Changes to a nanobody modelled against an ArsC family reductase

The target was an ArsC family reductase from Gammaproteobacteria.

Target sequence: MILYGIKNCDTVKKARKWLEQNEHAFEFHDFRQDGLTEQQVENWAKLIGWETLFNKRSTSYRALADDVKASLNEASAIKLMTEQPTLIKRPVLERDNQIINGFKADSYQAWLNQ

Starting nanobody, numbered sequentially rather than by an antibody scheme: QVQLAETGGGLVQPGGARTLSCAASESVSSLRTVGWYRQAPGKPRELVAEIDKSGSLYYGDSLKGRFTISRDNAANTVNLQMNNLAPEDTALYYCNAIKTDGDTGTEYWGQGTQVTVSS

In silico complex, binder last:
């Protein structure tokens, strides 16, 4: 089980603490230290949709030019998220062929007890 | 768990046609995508065709209009019509589906059905 994110992000810290406190084994993957590929982002976008994966509440999104925002589509969003990982809604928790995006304790509890 | 079952594989002569069918244990119209991939010996698995929840169709680059995907909601199947088959179309054909529930996504694969185009 792999938890992806940026280590100093608040939701990522909450997810790591929850997993540790509930004794779930995981590897942590930091986008900035361990890398990120366009293929990884594309695979996640296929599973949940690029609009769900894309963080429109980030400072990185607010910094985008208006014409870039207006012309967003799956291909351009995947490329942008790969180049600027703060555009990815974090964390991504991956197990086998499944992901869950974002952190909510109730959602993690329901998913991991299946 | 989404279960996918492929039928319609077998031996076909060059220039022939064949229809593959994928039956799903859940409604094919409720899945994010349902489609077909293939893997020839020694090659990576590649997209053949898929249909999304809105009914949009996507085809692999190498097929050039020879293959048609359709969704049959009454039979709960996704079908691949293959025309003008050639030896390079010989592969194991897999049904694939993606189920999305809010922030959670899961990919499912069938067992595959062999299509062999004899020279």
């Amino acid at each position: 089980m792999i938890l992806y994110g940026i280590k100093n992000c608040d939701t990522v810290k909450k997810a790591r603490k929850w997993l540790e406190q509930n004794e779930h084994a995981f590897e942590f993957h930091d986008f900035r230290q361990d890398g990120l590929t366009e293929q990884q982002v594309e695979n996640w976008a296929k599973l949940i949709g690029w609009e769900t994966l894309f963080n429109k509440r980030s400072t990185s999104y607010r910094a985008l030019a208006d014409d870039v925002k207006a012309s967003l589509n799956e291909a351009s969003a995947i490329k942008l998220m790969t180049e600027q990982p703060t555009l990815i809604k974090r964390p991504v928790l991956e197990r086998d062929n499944q992901i869950i995006n974002g952190f909510k304790a109730d959602s993690y509890q329901a998913w991991l007890n299946q | 768990q989404v279960q996918l079952a492929e039928t319609g594989g077998g031996l076909v002569q060059p220039g022939g046609a064949r229809t593959l069918s994928c039956a799903a244990s859940e409604s094919v119209s409720s899945l994010r995508t349902v489609g077909w991939y293939r893997q020839a010996p020694g090659k990576p698995r590649e997209l053949v065709a898929e249909i999304d929840k809105s009914g949009s169709l996507y085809y692999g680059d190498s097929l050039k209009g020879r293959f048609t995907i359709s969704r049959d909601n009454a039979a709960n199947t996704v079908n691949l019509q293959m025309n003008n088959l050639a030896p390079e179309d010989t592969a194991l054909y897999y049904c694939n589906a993606i189920k999305t529930d809010g922030d959670t996504g899961t990919e499912y694969w069938g067992q595959g059905t062999q299509v062999t185009v004899s020279s």

All structures and binding outcomes here were computed, not measured.

Round 1 tested R32L/K99T. In the binder's CDR1, Arg32 hydrogen-bonded to the backbone of target Lys46, while Lys99 in CDR3 only grazed target Leu47. Predicted binding fell far below that of the starting design, which remained the baseline. The variant could not be placed on the target with confidence. A leucine side chain cannot donate arginine's hydrogen bond, a plausible cost, but the two changes were not separated.

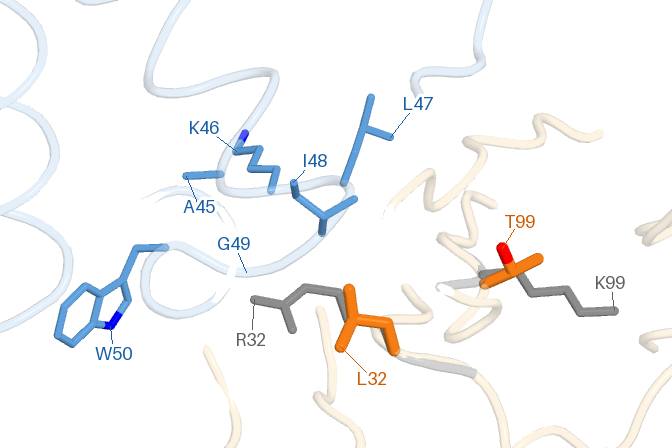
R32L/K99T overlaid on the baseline pose near target Lys46 and Leu47, with old side chains gray, new ones orange and target residues blue. The close-ups each come from a single predicted structure, whose polar contacts are dashed; the text goes by what most predictions agree on, which may be fewer bonds.

Round 2 tested G105L in CDR3, where Gly105 formed a backbone-to-backbone hydrogen bond with Ile99 in a target strand. The change rendered the binder a far weaker predicted partner, and no reliable complex emerged. Leucine retains the backbone groups needed for that bond, so the likelier difficulty was fitting a side chain where the two chains lay close together.

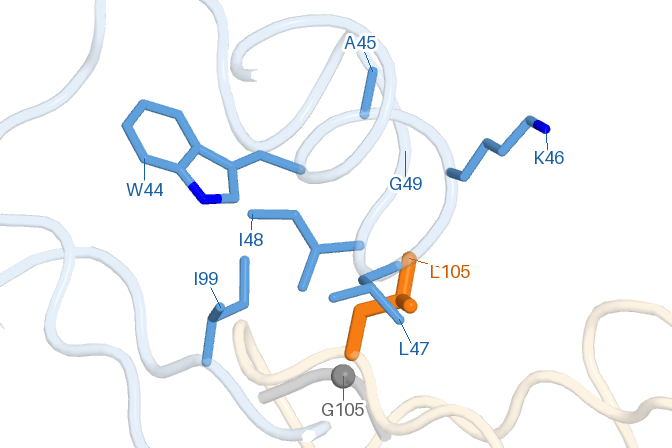
G105L overlaid on the baseline pose near target Leu47, Ile48 and Ile99.

Round 3 tested I98P. Binder Ile98, in CDR3, packed against Lys46 and Leu47 of a target helix. As a result of the change, predicted affinity decreased sharply, and the binding position became uncertain. Proline has less reach than isoleucine, lacks an amide hydrogen and constrains the backbone, so it may have disturbed both the packing and the loop's shape.

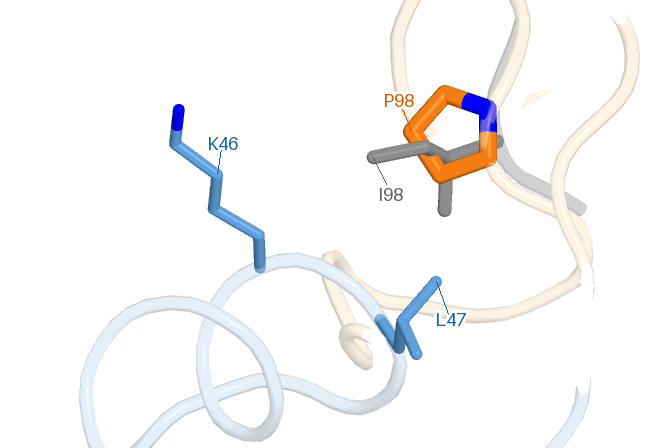
I98P overlaid on the baseline pose beside target Lys46 and Leu47.

Round 4 tested T104G/G105Q in CDR3. Binder Thr104 lightly brushed target Ile48, Ile99 and Ile100, and Gly105 paired with the backbone of target Ile99. Carrying both changes, the binder was predicted to bind far worse than the baseline and had no dependable pose. Crowding at position 105 would fit the result from round 2, although a more flexible glycine at 104 could also have contributed.

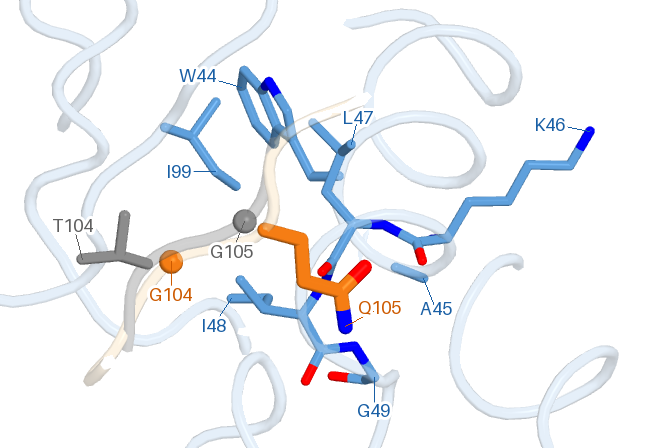
T104G/G105Q overlaid on the baseline pose near target Leu47, Ile48 and Ile99.

Round 5 tested T106I/E107F, also in CDR3. Binder Thr106 hydrogen-bonded to and packed against target Gln98, and Glu107 shared a backbone hydrogen bond with target Asn97. With these changes in place, the binder was expected to bind much more weakly, and its placement was unresolved. Larger hydrophobic groups may have suited these polar neighbours poorly, but neither change could be blamed individually.

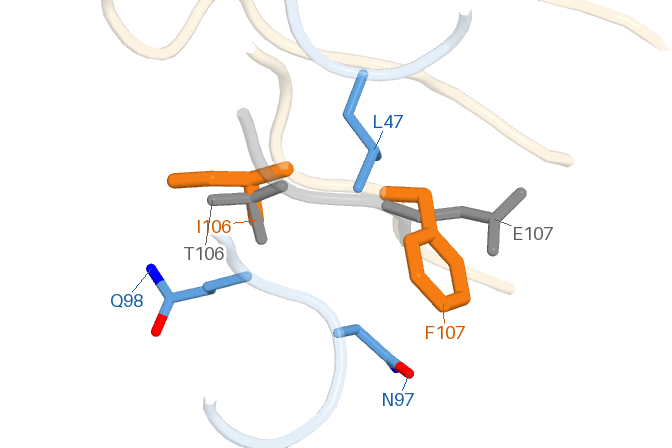
T106I/E107F overlaid on the baseline pose near target Leu47, Asn97 and Gln98.

Round 6 tested T104V, replacing the binder threonine that lay at the edge of contact with target Ile48, Ile99 and Ile100. The predicted outcome was essentially unchanged affinity, and the baseline was kept. Val104 packed against target Ile100, and binder Glu107 gained a salt bridge to target Lys46. Valine has nearly threonine's shape, with a methyl in place of the hydroxyl, which probably explains why it was tolerated. The added contacts brought no evident advantage.

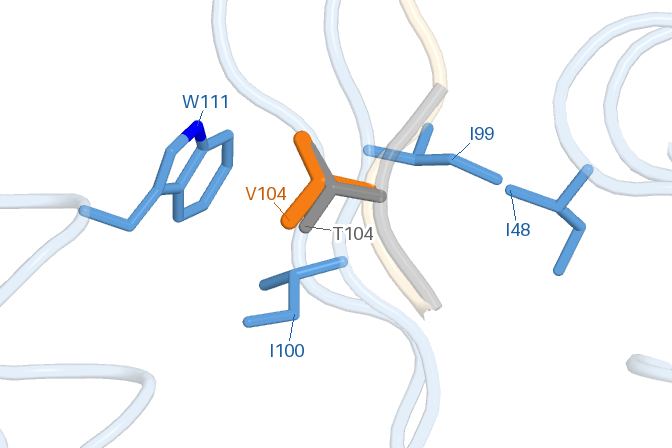
T104V with target Ile48, Ile99, Ile100 and Trp111.

Round 7 tested E107D, shortening the binder residue whose backbone bonded to that of target Asn97. Against the baseline, this was a large regression in predicted binding. No trustworthy pose was obtained. Aspartate keeps both the charge and the backbone groups, so the baseline contact did not explain the loss; reduced reach or different backbone preferences were possible causes.

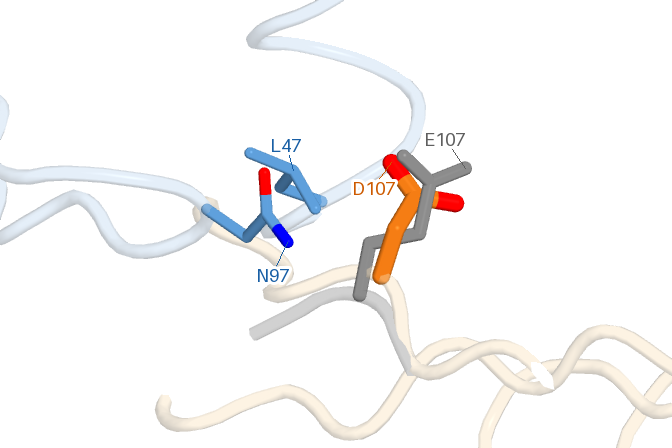
E107D overlaid on the baseline pose near target Leu47 and Asn97.

Round 8 tested G105D, again at the binder glycine paired with the backbone of target Ile99. The change left the binder far weaker in the predictions, without a credible bound position. Hydrophobic and charged replacements had now each fared badly alone, as had a polar one in combination. This suggested a lack of room for a side chain, whatever its chemistry.

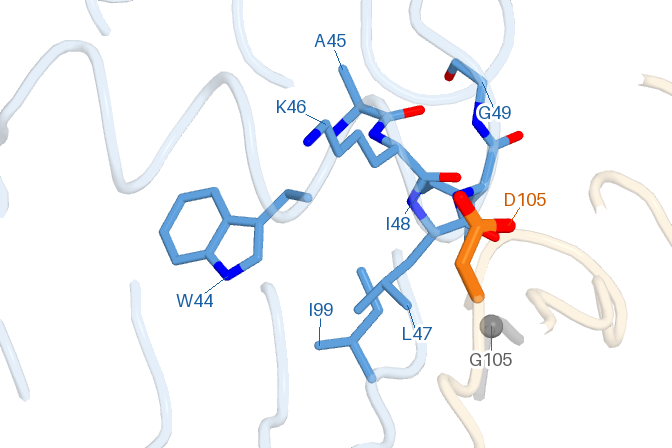
G105D overlaid on the baseline pose near target Leu47, Ile48 and Ile99.

Round 9 tested T100N/T104P in CDR3. Binder Thr100 hydrogen-bonded to the backbone of target Leu47 and packed on target Ile48, while Thr104 made only glancing contact with the nearby target isoleucines. Computed affinity dropped steeply, and the complex could not be modelled with confidence. Asparagine may have fitted the Thr100 site poorly, or proline may have distorted the stretch that paired with the target strand.

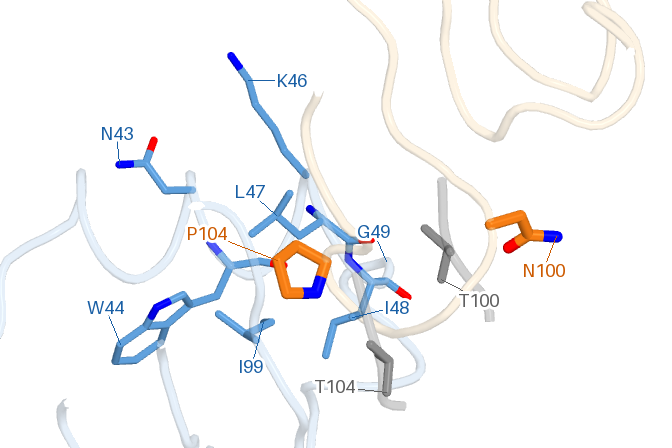
T100N/T104P overlaid on the baseline pose near target Leu47, Ile48 and Ile99.

Round 10 tested D103V/T106A in CDR3. Binder Asp103 formed a salt bridge with target Lys89, packed on target Asn101 and bonded to its backbone. Thr106 packed on and hydrogen-bonded to target Gln98. Carrying the pair, the binder was predicted to bind better, and it became the baseline.

Val103 kept the backbone bond to Asn101 and packed on target Ile100, while Ala106 still packed on Gln98. The Lys89 salt bridge and the Gln98 hydrogen bond disappeared, as did the contacts of binder Thr100. Binder Thr104 gained packing on target Trp111, and Glu107 a salt bridge to target Lys46. Added hydrophobic contact may have outweighed the polar losses, though neither change could be credited alone.

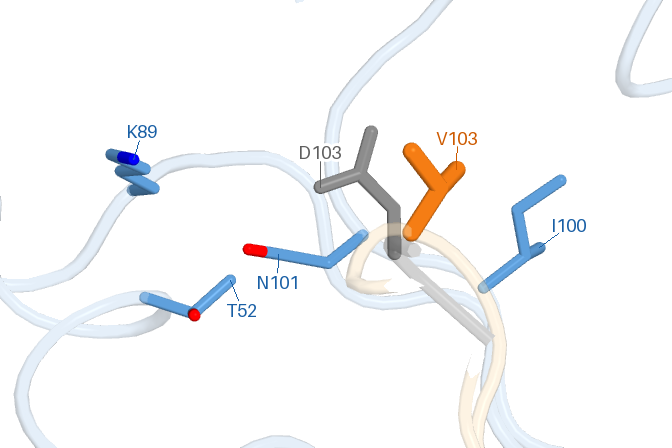
D103V with target Thr52, Lys89, Ile100 and Asn101.

Round 11 tested I98L, at the binder isoleucine resting on target Lys46 and Leu47. With leucine in place, the binder was expected to bind worse, and the baseline stood. Leu98 packed only on Lys46. Binder Arg32 lost a hydrogen bond to the backbone of target Ala45, and Val103 shifted its packing from target Ile100 to Asn101, although binder Thr100 recovered its contacts. Since the two side chains are isomers, shape probably mattered more than size or hydrophobicity.

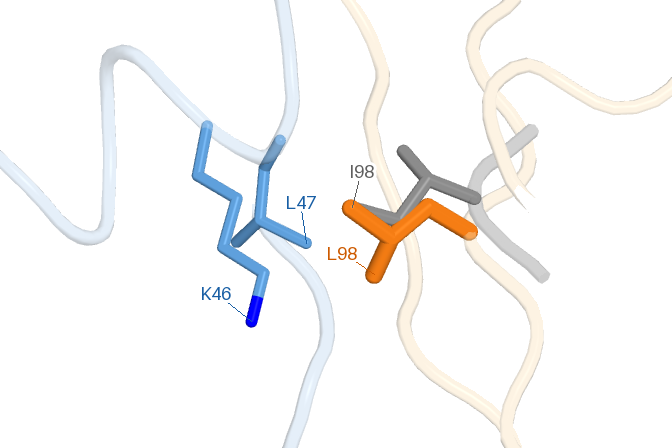
I98L beside target Lys46 and Leu47.

Round 12 tested T33F in CDR1, where binder Thr33 had no consistent contact with the target. The predicted outcome was a gain of affinity, and this variant became the baseline. Phe33 packed against target Lys46, whose salt bridge switched from binder Glu107 to Glu50 in CDR2. The aromatic ring plausibly covered the lysine's aliphatic stem while leaving its charged tip available to the glutamate.

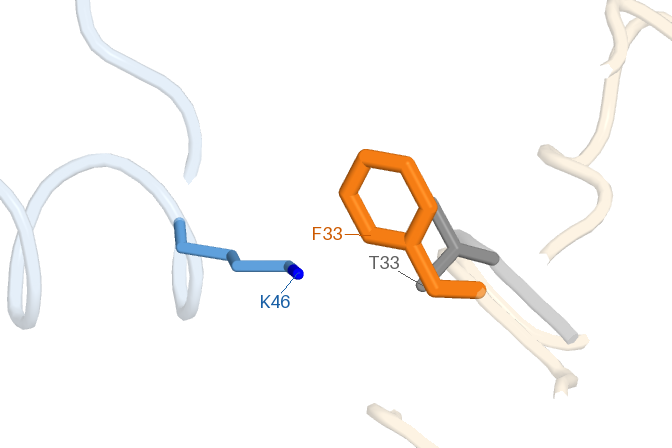
T33F beside target Lys46.

Round 13 tested G102Y/T104D in CDR3. Binder Gly102 barely reached target Thr52, and Thr104 by now packed on target Ile100 and Trp111. Relative to the baseline, predicted binding regressed severely, with no well-defined complex. Tyrosine added bulk to the loop, and aspartate put a charge against hydrophobic residues; either could have been disruptive.

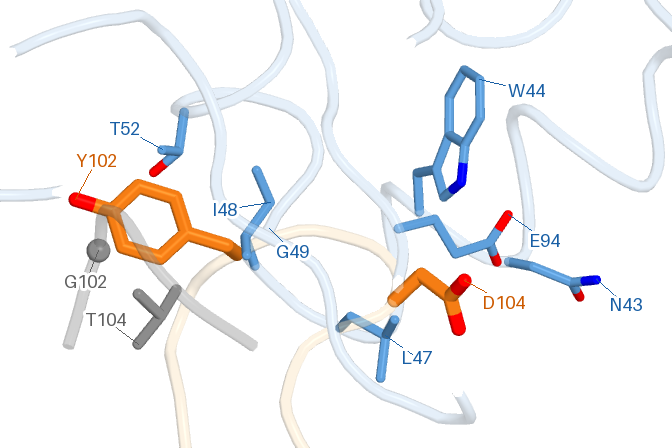
G102Y/T104D overlaid on the baseline pose near target Ile48, Thr52 and Glu94.

Round 14 tested T104D alone, at the same binder threonine against target Ile100 and Trp111. The change made the binder far weaker in predicted binding, and again no reliable pose was found. Aspartate was therefore sufficient for a loss like that of round 13, leaving the effect of Tyr102 unknown. The likely cause was the cost of removing a carboxylate from water at a nonpolar site.

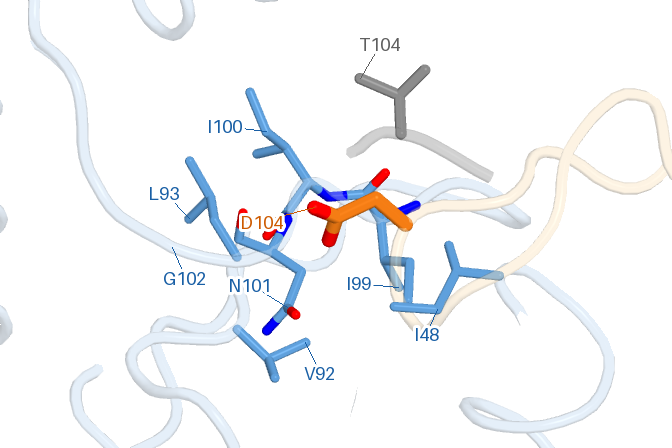
T104D overlaid on the baseline pose near target Ile48, Ile99 and Ile100.

Round 15 tested S54G in CDR2, where binder Ser54 made no lasting contact with the target. Predicted affinity held about level, and the change was not carried forward. Gly54 made no stable contact either, consistent with a position outside the interface.

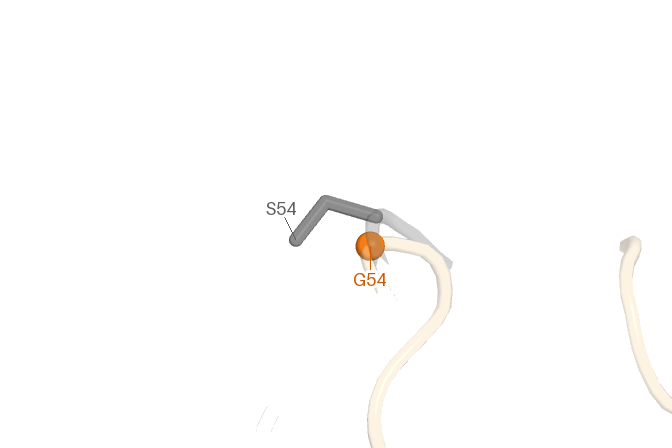
S54G, with no target residue close enough to be drawn.

Round 16 tested I98T/E107D. Binder Ile98 packed on target Lys46 and Leu47, and Glu107 bonded to the backbone of target Asn97. Carrying these changes, the binder was predicted to bind far worse than the baseline. Thr98 packed only on Leu47. Asp107 kept the backbone bond and also packed on Leu47, while binder Val103 lost contact with target Ile100. The smaller, more polar threonine probably covered the helix less well, but E107D had been damaging alone in round 7, so the loss could not be apportioned.

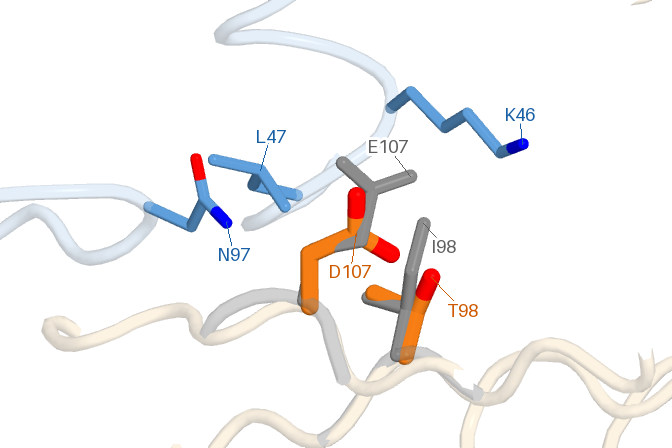
I98T/E107D with target Lys46, Leu47 and Asn97.

Round 17 tested T104V on the current baseline, in which binder Thr104 packed against target Ile100 and Trp111. With valine in place, the binder was expected to bind better, and it became the baseline. Val104 kept both packing partners. Binder Thr100 regained its hydrogen bond to the backbone of target Leu47 and its packing on Ile48, while Val103 moved from target Ile100 to Asn101. The same change had been neutral in round 6, so its value depended on context. Once position 104 sat against Trp111, exchanging a hydroxyl for a methyl may have mattered more.

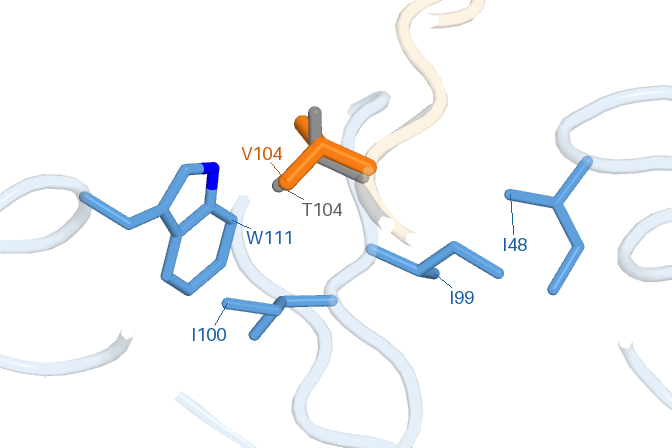
T104V with target Ile48, Ile99, Ile100 and Trp111.

The best design overall carried T33F/D103V/T104V/T106A. It had a confidently modelled interface and was predicted to bind far better than the starting nanobody.

Final sequence: QVQLAETGGGLVQPGGARTLSCAASESVSSLRFVGWYRQAPGKPRELVAEIDKSGSLYYGDSLKGRFTISRDNAANTVNLQMNNLAPEDTALYYCNAIKTDGVVGAEYWGQGTQVTVSS

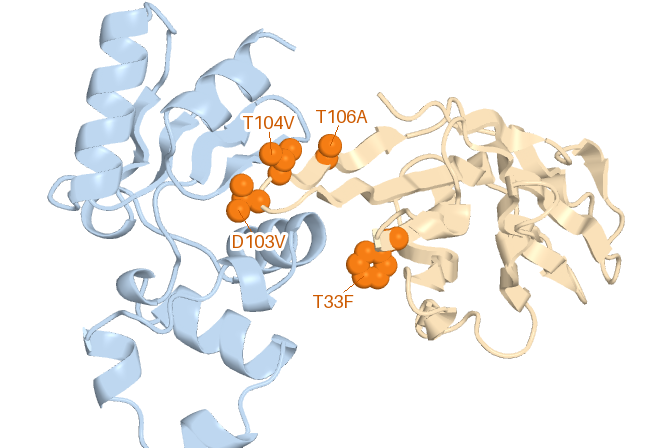
The whole final complex, with the target pale blue, the binder pale orange and side chains that differ from the start as orange spheres.

The predictions favored a CDR3 running alongside the target from Asn97 to Asn101, with binder residues 103, 105 and 107 bonding to the backbones of target Asn101, Ile99 and Asn97. They favored glycine at 105, glutamate at 107, and a compact hydrophobic valine at 104 against target Ile100 and Trp111. Valine at 103 and alanine at 106 were supported only as a pair, which showed the Lys89 salt bridge and Gln98 hydrogen bond to be dispensable.

At the target helix, the predictions favored surrounding Lys46. Binder Phe33 and Ile98 packed against it, Glu50 paired with its charge, framework Tyr37 hydrogen-bonded to it, and Arg32 bonded to its backbone and that of Ala45. Ile98 also covered target Leu47, and binder Thr100 engaged target Leu47 and Ile48, although Arg32 and Thr100 were never varied alone. The predictions argued against added bulk at binder position 105, a negative charge at 104, shortening Glu107, and replacing Ile98, even with leucine.